Designing a minibinder against a DUF2283 domain-containing protein

A protein surface built from strands and loops, with many acidic side chains scattered among nonpolar ones, poses a chemical problem: a binder must compensate for the water it strips from charged groups while fitting the shape between them. The target here, a DUF2283 domain-containing protein from Pseudomonadota, presented such a site.

Target sequence: MMNWRYDHEADAAYLRLTDAKVVESDEVADDIVIDLDADNKIVGIEVLHASRRLADSILHPAAAE

Starting 82-residue minibinder: SPKMKLLKKKFESKMQFQGPGSEDVANDFINLIDSYNDLDELYKAVDKVKEELLEKYKDSKEKKQAVKNLARYLKKLIKKLQ

Co-folded model of the target and the binder:
């Protein structure tokens, strides 16, 4: 199961999909940033203003179990 | 400045999420952020510092790529907070 990490102070959340090194970050929509490796594969997804963009069950999964 | 503090927090959070990589490049951008107390003045400085860092790391393709990526990311982040 892939887990979102949430930084409360920055209000940013991240879902890491691979262990590859990030070589590029691209904001593909407002507050949605994808990290890409050297082969243009997605390494991870960053959500800015995460408290506005993501449901609480994603940001606080331990409480939602 | 509250916006400058928030900018730094968001930049540091991205660095922590990505994991280890070009730590000295990330630190150079953190030092850049710390050198300013105004988003507009920081924005004006990013391209000049990018050029300086590309020269500093001219012998490392990996670090030059990190300089380009983080400069672009920082400029977009500043625009979101302006």
């Amino acid at each position: 199961m892939m887990n979102w990490r949430y930084d409360h102070e920055a209000d940013a959340a991240y879902l890491r999909l691979t262990d590859a090194k990030v070589v590029e970050s691209d904001e593909v929509a407002d507050d949605i940033v994808i990290d890409l490796d050297a082969d243009n594969k997605i390494v991870g997804i960053e959500v800015l203003h995460a408290s506005r963009r993501l449901a609480d069950s994603i940001l606080h999964p331990a409480a939602a179990e | 400045s509250p916006k400058m503090k928030l900018l730094k927090k968001k930049f540091e959070s991205k660095m922590q999420f990505q994991g280890p990589g070009s730590e000295d490049v990330a630190n150079d951008f953190i030092n850049l952020i710390d050198s300013y107390n105004d988003l507009d003045e920081l924005y004006k400085a990013v391209d000049k510092v990018k050029e300086e860092l590309l020269e500093k790391y001219k012998d490392s393709k990996e670090k030059k790529q990190a300089v380009k990526n983080l400069a672009r990311y920082l400029k977009k982040l500043i625009k979101k907070l302006q």

Every complex was modelled, so both structures and binding outcomes are predictions, not measurements.

The binder initially met the target mainly through helix 1 (K9, K10, S13, K14, F17) and helix 4 (E62, Q65, N69, Y73, K80). Each mutant was made from, and compared with, the best design so far, called the incumbent. Residues belong to the binder unless marked as the target's.

1. S13F gave a large predicted gain. On helix 1, serine had hydrogen-bonded to target D7, whereas phenylalanine spread across the target's strand residues R5, D7, A12, A13 and Y14. Neighbouring F17 ceded target A12 and A13, while L6 and K10 settled against target A10. Covering this patch with a ring probably outweighed the lost hydrogen bonding. The mutant became the incumbent.

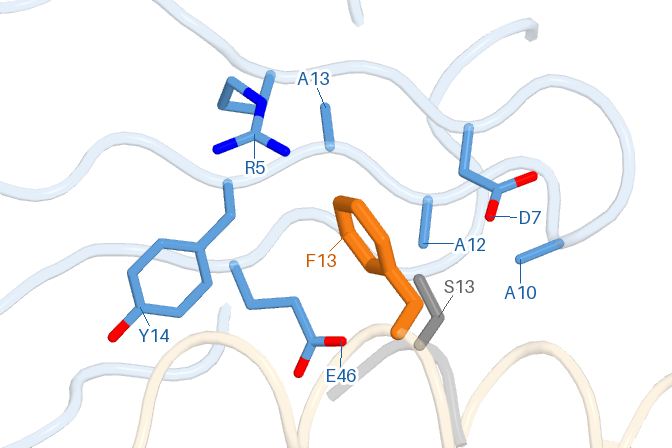
S13F is shown with the old side chain gray, the new one orange, and target residues, including D7, A12 and Y14, blue. Only one of the repeated predictions is pictured each time, with dashes for its possible hydrogen bonds; the text counts only contacts that most of the models share.

2. K10R was predicted to be neutral and was not kept. Arginine, on helix 1, preserved the packing and backbone hydrogen bond to target A10 but lost lysine's bonds to the backbones of target D11 and L48, suggesting that these mattered little.

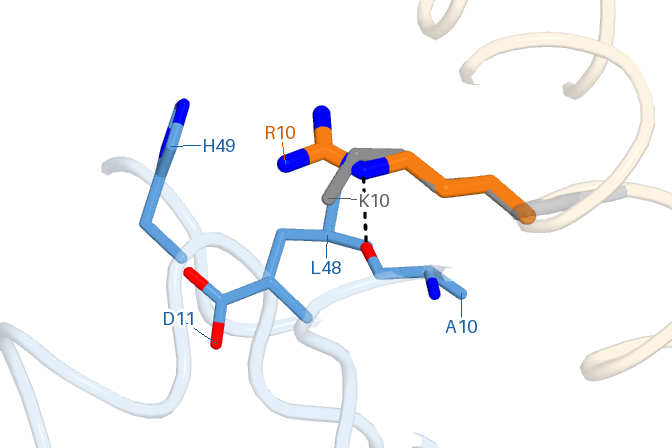
K10R is shown beside target A10, D11 and L48.

3. K80F was expected to hurt and was dropped. Near the end of helix 4, phenylalanine still touched target L48 and H49, but could not replace lysine's salt bridges to target E27 and D31. Charge pairing seemed to matter here.

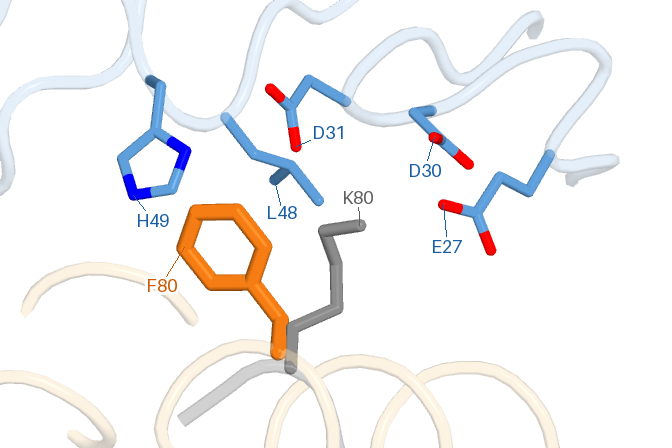
K80F appears with target E27, D31, L48 and H49.

4. K76M was predicted to be helpful. This helix 4 lysine had only grazed target D26 and E27, while methionine rested against target E27 and L48. A flexible nonpolar chain plausibly served better than a charge without a firm partner. The swap joined S13F in the incumbent.

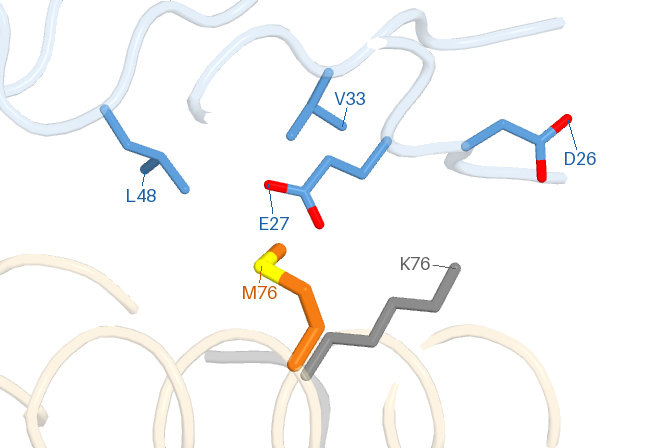
K76M appears among target D26, E27, V33 and L48.

5. R72K was predicted to be harmless, with no real gain, so the incumbent stayed. Either side chain reached from helix 4 to form salt bridges with target E24 and D26 and a hydrogen bond to the backbone of target S25.

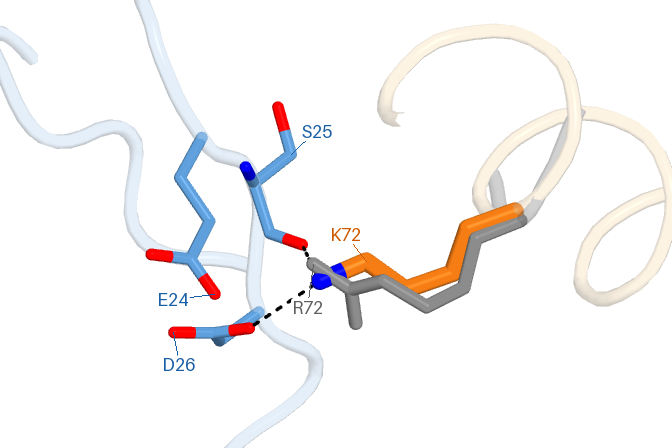
R72K is drawn with target E24, S25 and D26.

6. K14Y+F17W+N69S brought a large predicted loss. Tyrosine forfeited lysine's salt bridges to target D35 and E46, while tryptophan kept phenylalanine's contacts. The shorter S69 hydrogen-bonded to target V23 and E24 instead of target S25, and Q18 lost its backbone pairing with target V22. The disrupted polar network was a likely cause, though no single swap could be blamed.

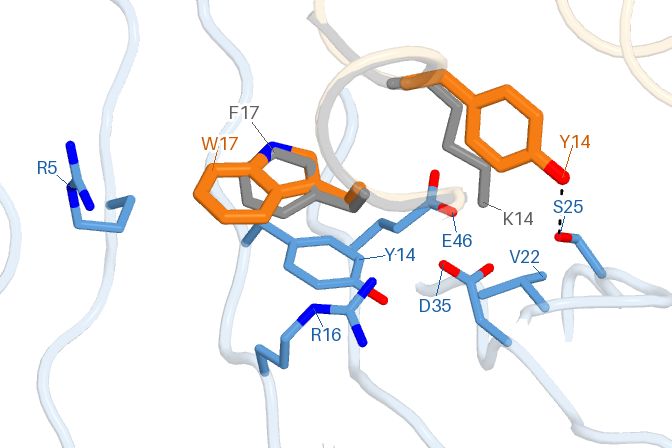
K14Y+F17W is drawn with target R5, Y14, D35 and E46.

7. For E62D, the predicted effect was strongly negative. Glutamate on helix 4 had lain against target K21 and formed a salt bridge with it. Aspartate offers the same charge on a shorter arm, but the mutant could not be placed reliably, leaving no contacts to explain so large a loss.

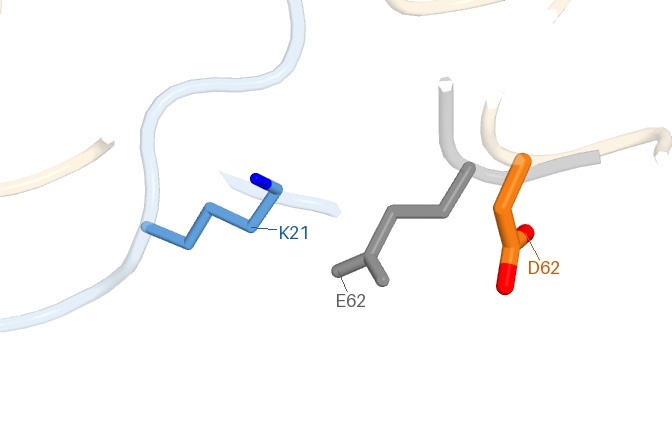
E62D is overlaid on the incumbent's pose beside target K21.

8. Q65I was predicted to be tolerated, without benefit, and was left behind. This helix 4 position exchanged a hydrogen bond to the backbone of target V23 for nonpolar contact with the same residue, apparently an even trade.

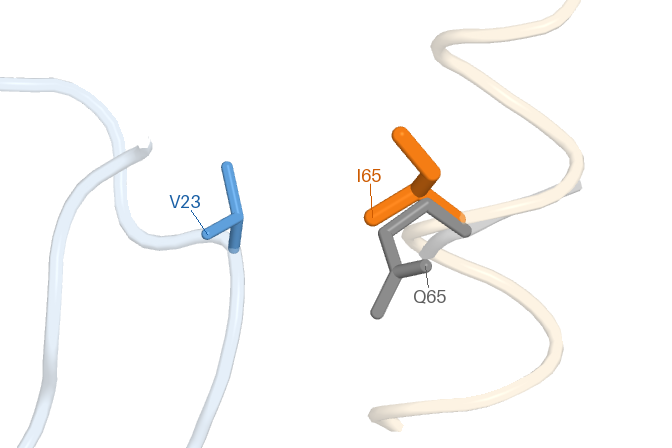
Q65I is shown beside target V23.

9. K9Y+R72Y+M76F was expected to hurt badly. The tyrosines gave up salt bridges, to target E9 at position 9 and to target E24 and D26 at position 72. F76 kept methionine's contacts and added target V33. Lost charge pairing probably dominated, although the swaps were not tested separately.

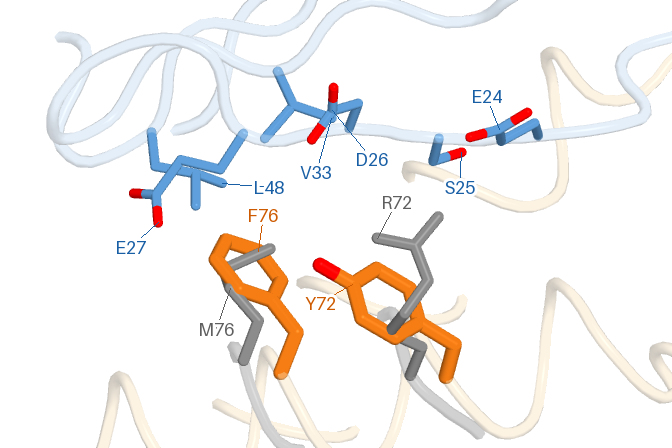
R72Y+M76F appears with target E24, D26, V33 and L48.

10. L6I+F17Q+Q65Y produced a predicted loss. On helix 1, I6 let go of target A10, and Q17 retained target Y14 and R16 but no longer covered target R5. Y65 merely brushed target V23, where glutamine had made a hydrogen bond. Any of these could have contributed.

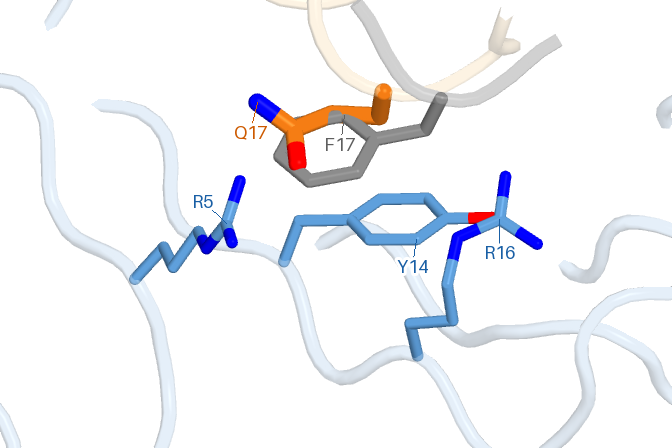
F17Q is shown with target R5, Y14 and R16.

11. F17E was predicted to be severely damaging. Phenylalanine had lain against target R5 and Y14, and the mutant yielded no trustworthy binding arrangement. Replacing the ring with a carboxylate, which is costly to remove from water, may have undermined that packing.

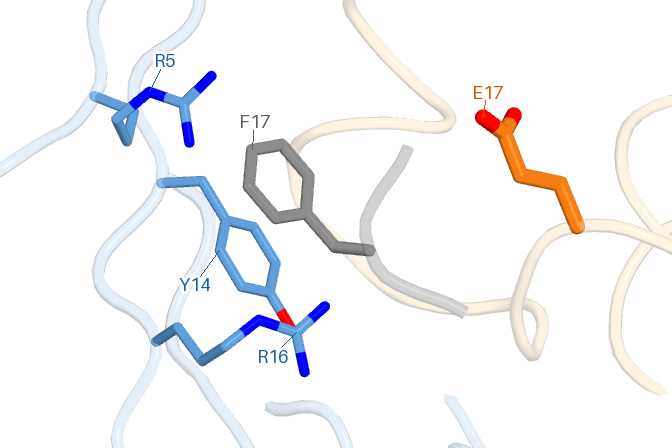
F17E is overlaid on the incumbent's pose near target R5, Y14 and R16.

12. K10M+S22T+R72K was predicted to be advantageous. M10 stayed against target A10 without lysine's hydrogen bonds, loop residue 22 lost its bond to target K21, and K72 preserved arginine's interactions. Elsewhere, P20 gained packing with target K21, and Q65 with target V23. Because R72K alone had been neutral, the other swaps or the combination probably mattered, but the contacts offered no clear cause. All three entered the incumbent.

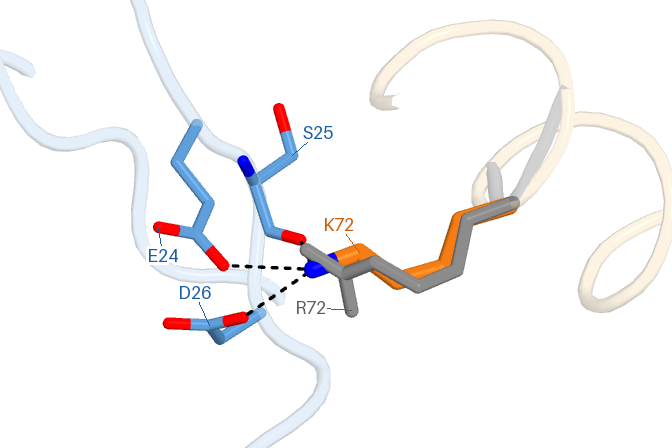
R72K appears beside target E24, S25 and D26.

13. M10L+K14I+K80E led to a large predicted loss, with no dependable model of the complex. L10 remained nonpolar, but I14 removed the charge paired with target D35 and E46, and E80 reversed the charge facing target E27 and D31. Lost attraction and added repulsion were plausible causes.

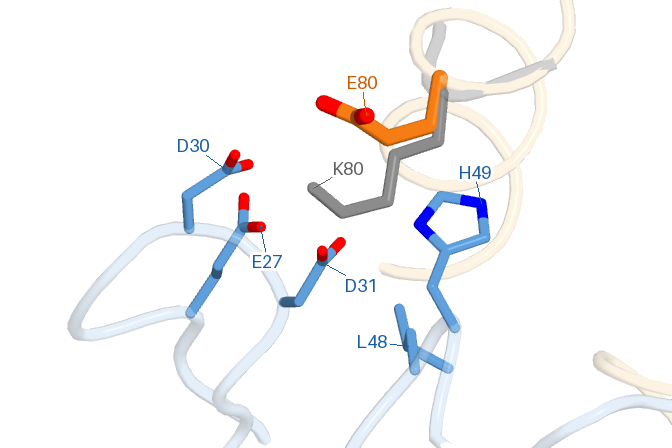
K80E is overlaid on the incumbent's pose near target E27, D30 and D31.

14. For S1N+P2E+K68R, the predicted effect was negligible, and the incumbent stood. Neither the two N-terminal positions nor position 68 on helix 4 engaged the target consistently, before or after.

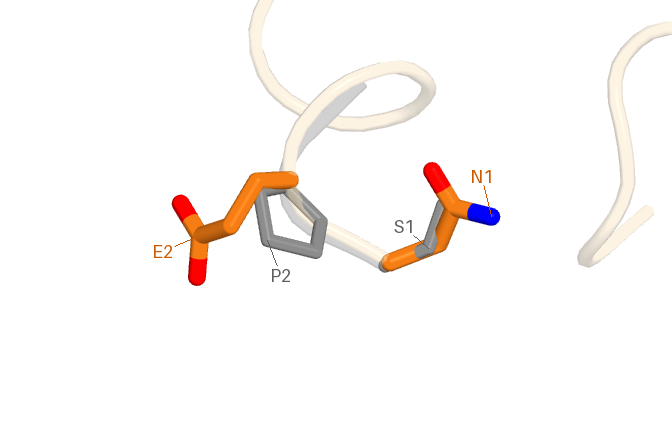
S1N+P2E is shown with no target residue near enough to draw.

15. P20E+E62D+L70F was predicted to be neutral and was not adopted. Loop residue 20 lost its packing and backbone hydrogen bond with target K21, while position 70 stayed out of contact. D62 maintained the salt bridge to target K21, so the damage in mutant 7 apparently depended on the surrounding sequence.

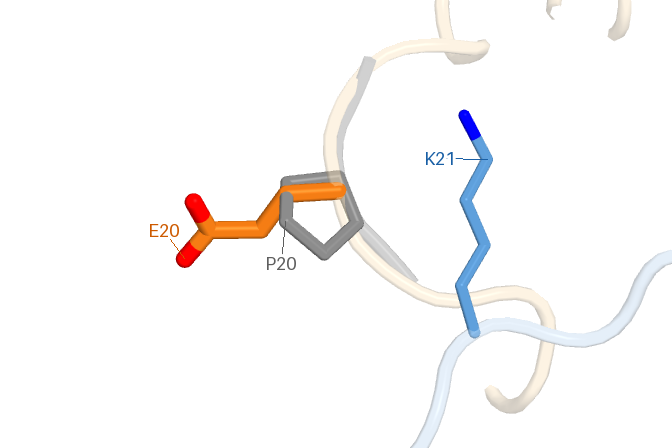
P20E is drawn beside target K21.

16. K14V+F17M+P20Q was expected to hurt greatly, and its placement on the target was uncertain. It removed the lysine that bridged target D35 and E46, the ring against target R5 and Y14, and the proline against target K21. Their individual costs could not be separated.

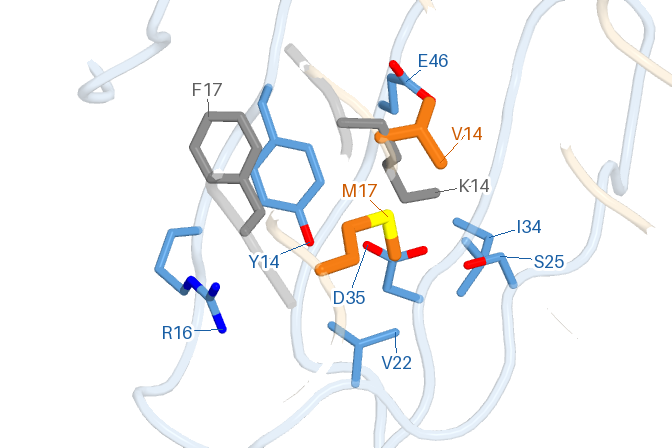
K14V+F17M is overlaid on the incumbent's pose with target Y14, R16, D35 and E46.

17. For K9N+K14Y+F17E, the predicted effect was negative. N9 and Y14 made hydrogen bonds but surrendered the salt bridges to target E9, D35 and E46, and Q18 and N69 each lost hydrogen bonding. Unlike in mutant 11, E17 could be placed, pairing with target R5 and R16. Those new bridges apparently fell short of compensating.

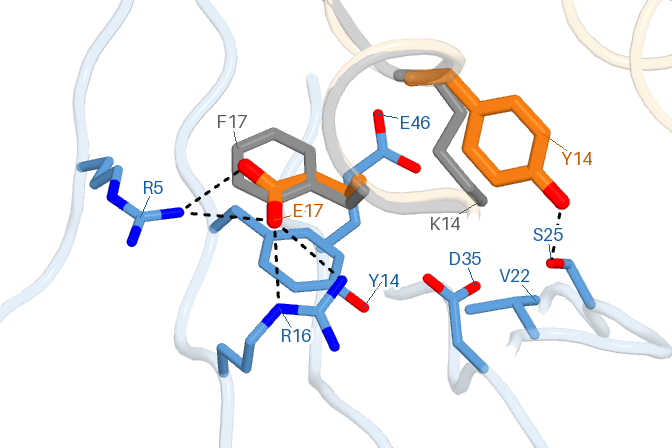
K14Y+F17E appears with target R5, R16, S25, D35 and E46.

18. P20E+N31E+E62D was predicted to be harmless but no improvement, and was not kept. E20 again loosened proline's contact with target K21, while D62 held the salt bridge to it. Position 31, on helix 2, made no lasting target contact in either form.

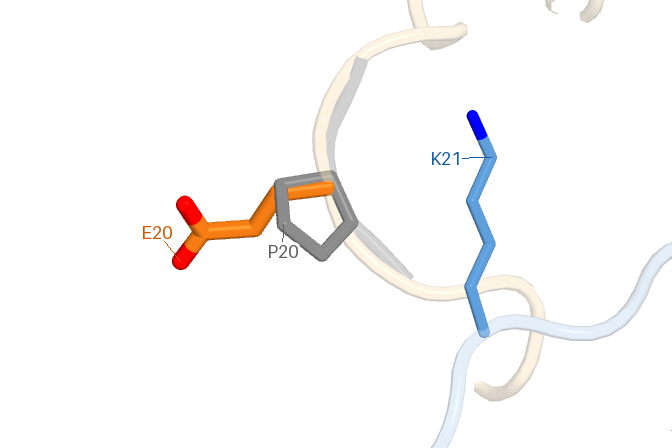
P20E is shown next to target K21.

The best design overall was mutant 12, which carried K10M+S13F+S22T+R72K+K76M. It showed a large predicted gain over the start and a confidently modelled interface.

Final sequence: SPKMKLLKKMFEFKMQFQGPGTEDVANDFINLIDSYNDLDELYKAVDKVKEELLEKYKDSKEKKQAVKNLAKYLKMLIKKLQ

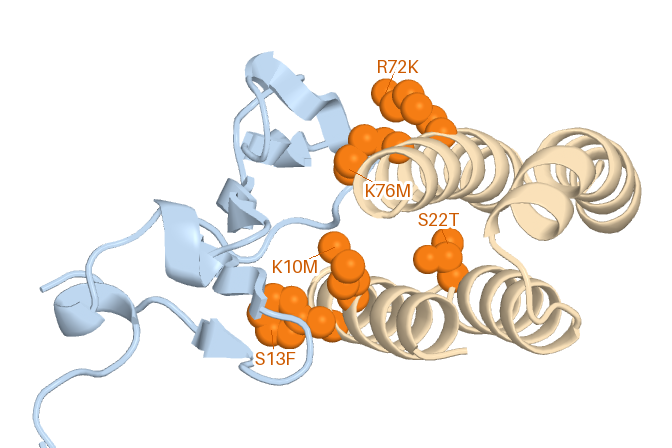
The whole final complex is shown with the target pale blue, the binder pale orange, and side chains that differ from the start as orange spheres.

For this target, the predictions favored nonpolar packing flanked by positive charges. The clearest preferences were phenylalanine at 13, over the target's A12 to Y14 strand, and methionine at 76, against target E27 and L48. Phenylalanine was also favored at 17, while methionine at 10 helped only as part of a combination.

Lysine was preferred at 80, facing target E27 and D31. Combined swaps suggested keeping lysine at 9 and 14, either lysine or arginine at 72, and asparagine at 69 for its hydrogen bonds to target S25. Glutamate at 62 was the safer partner for target K21, whereas position 65 accepted glutamine or isoleucine. Above all, the predictions argued against putting an acid at 17, and against trading a well-paired positive charge for aromatic bulk or a negative charge.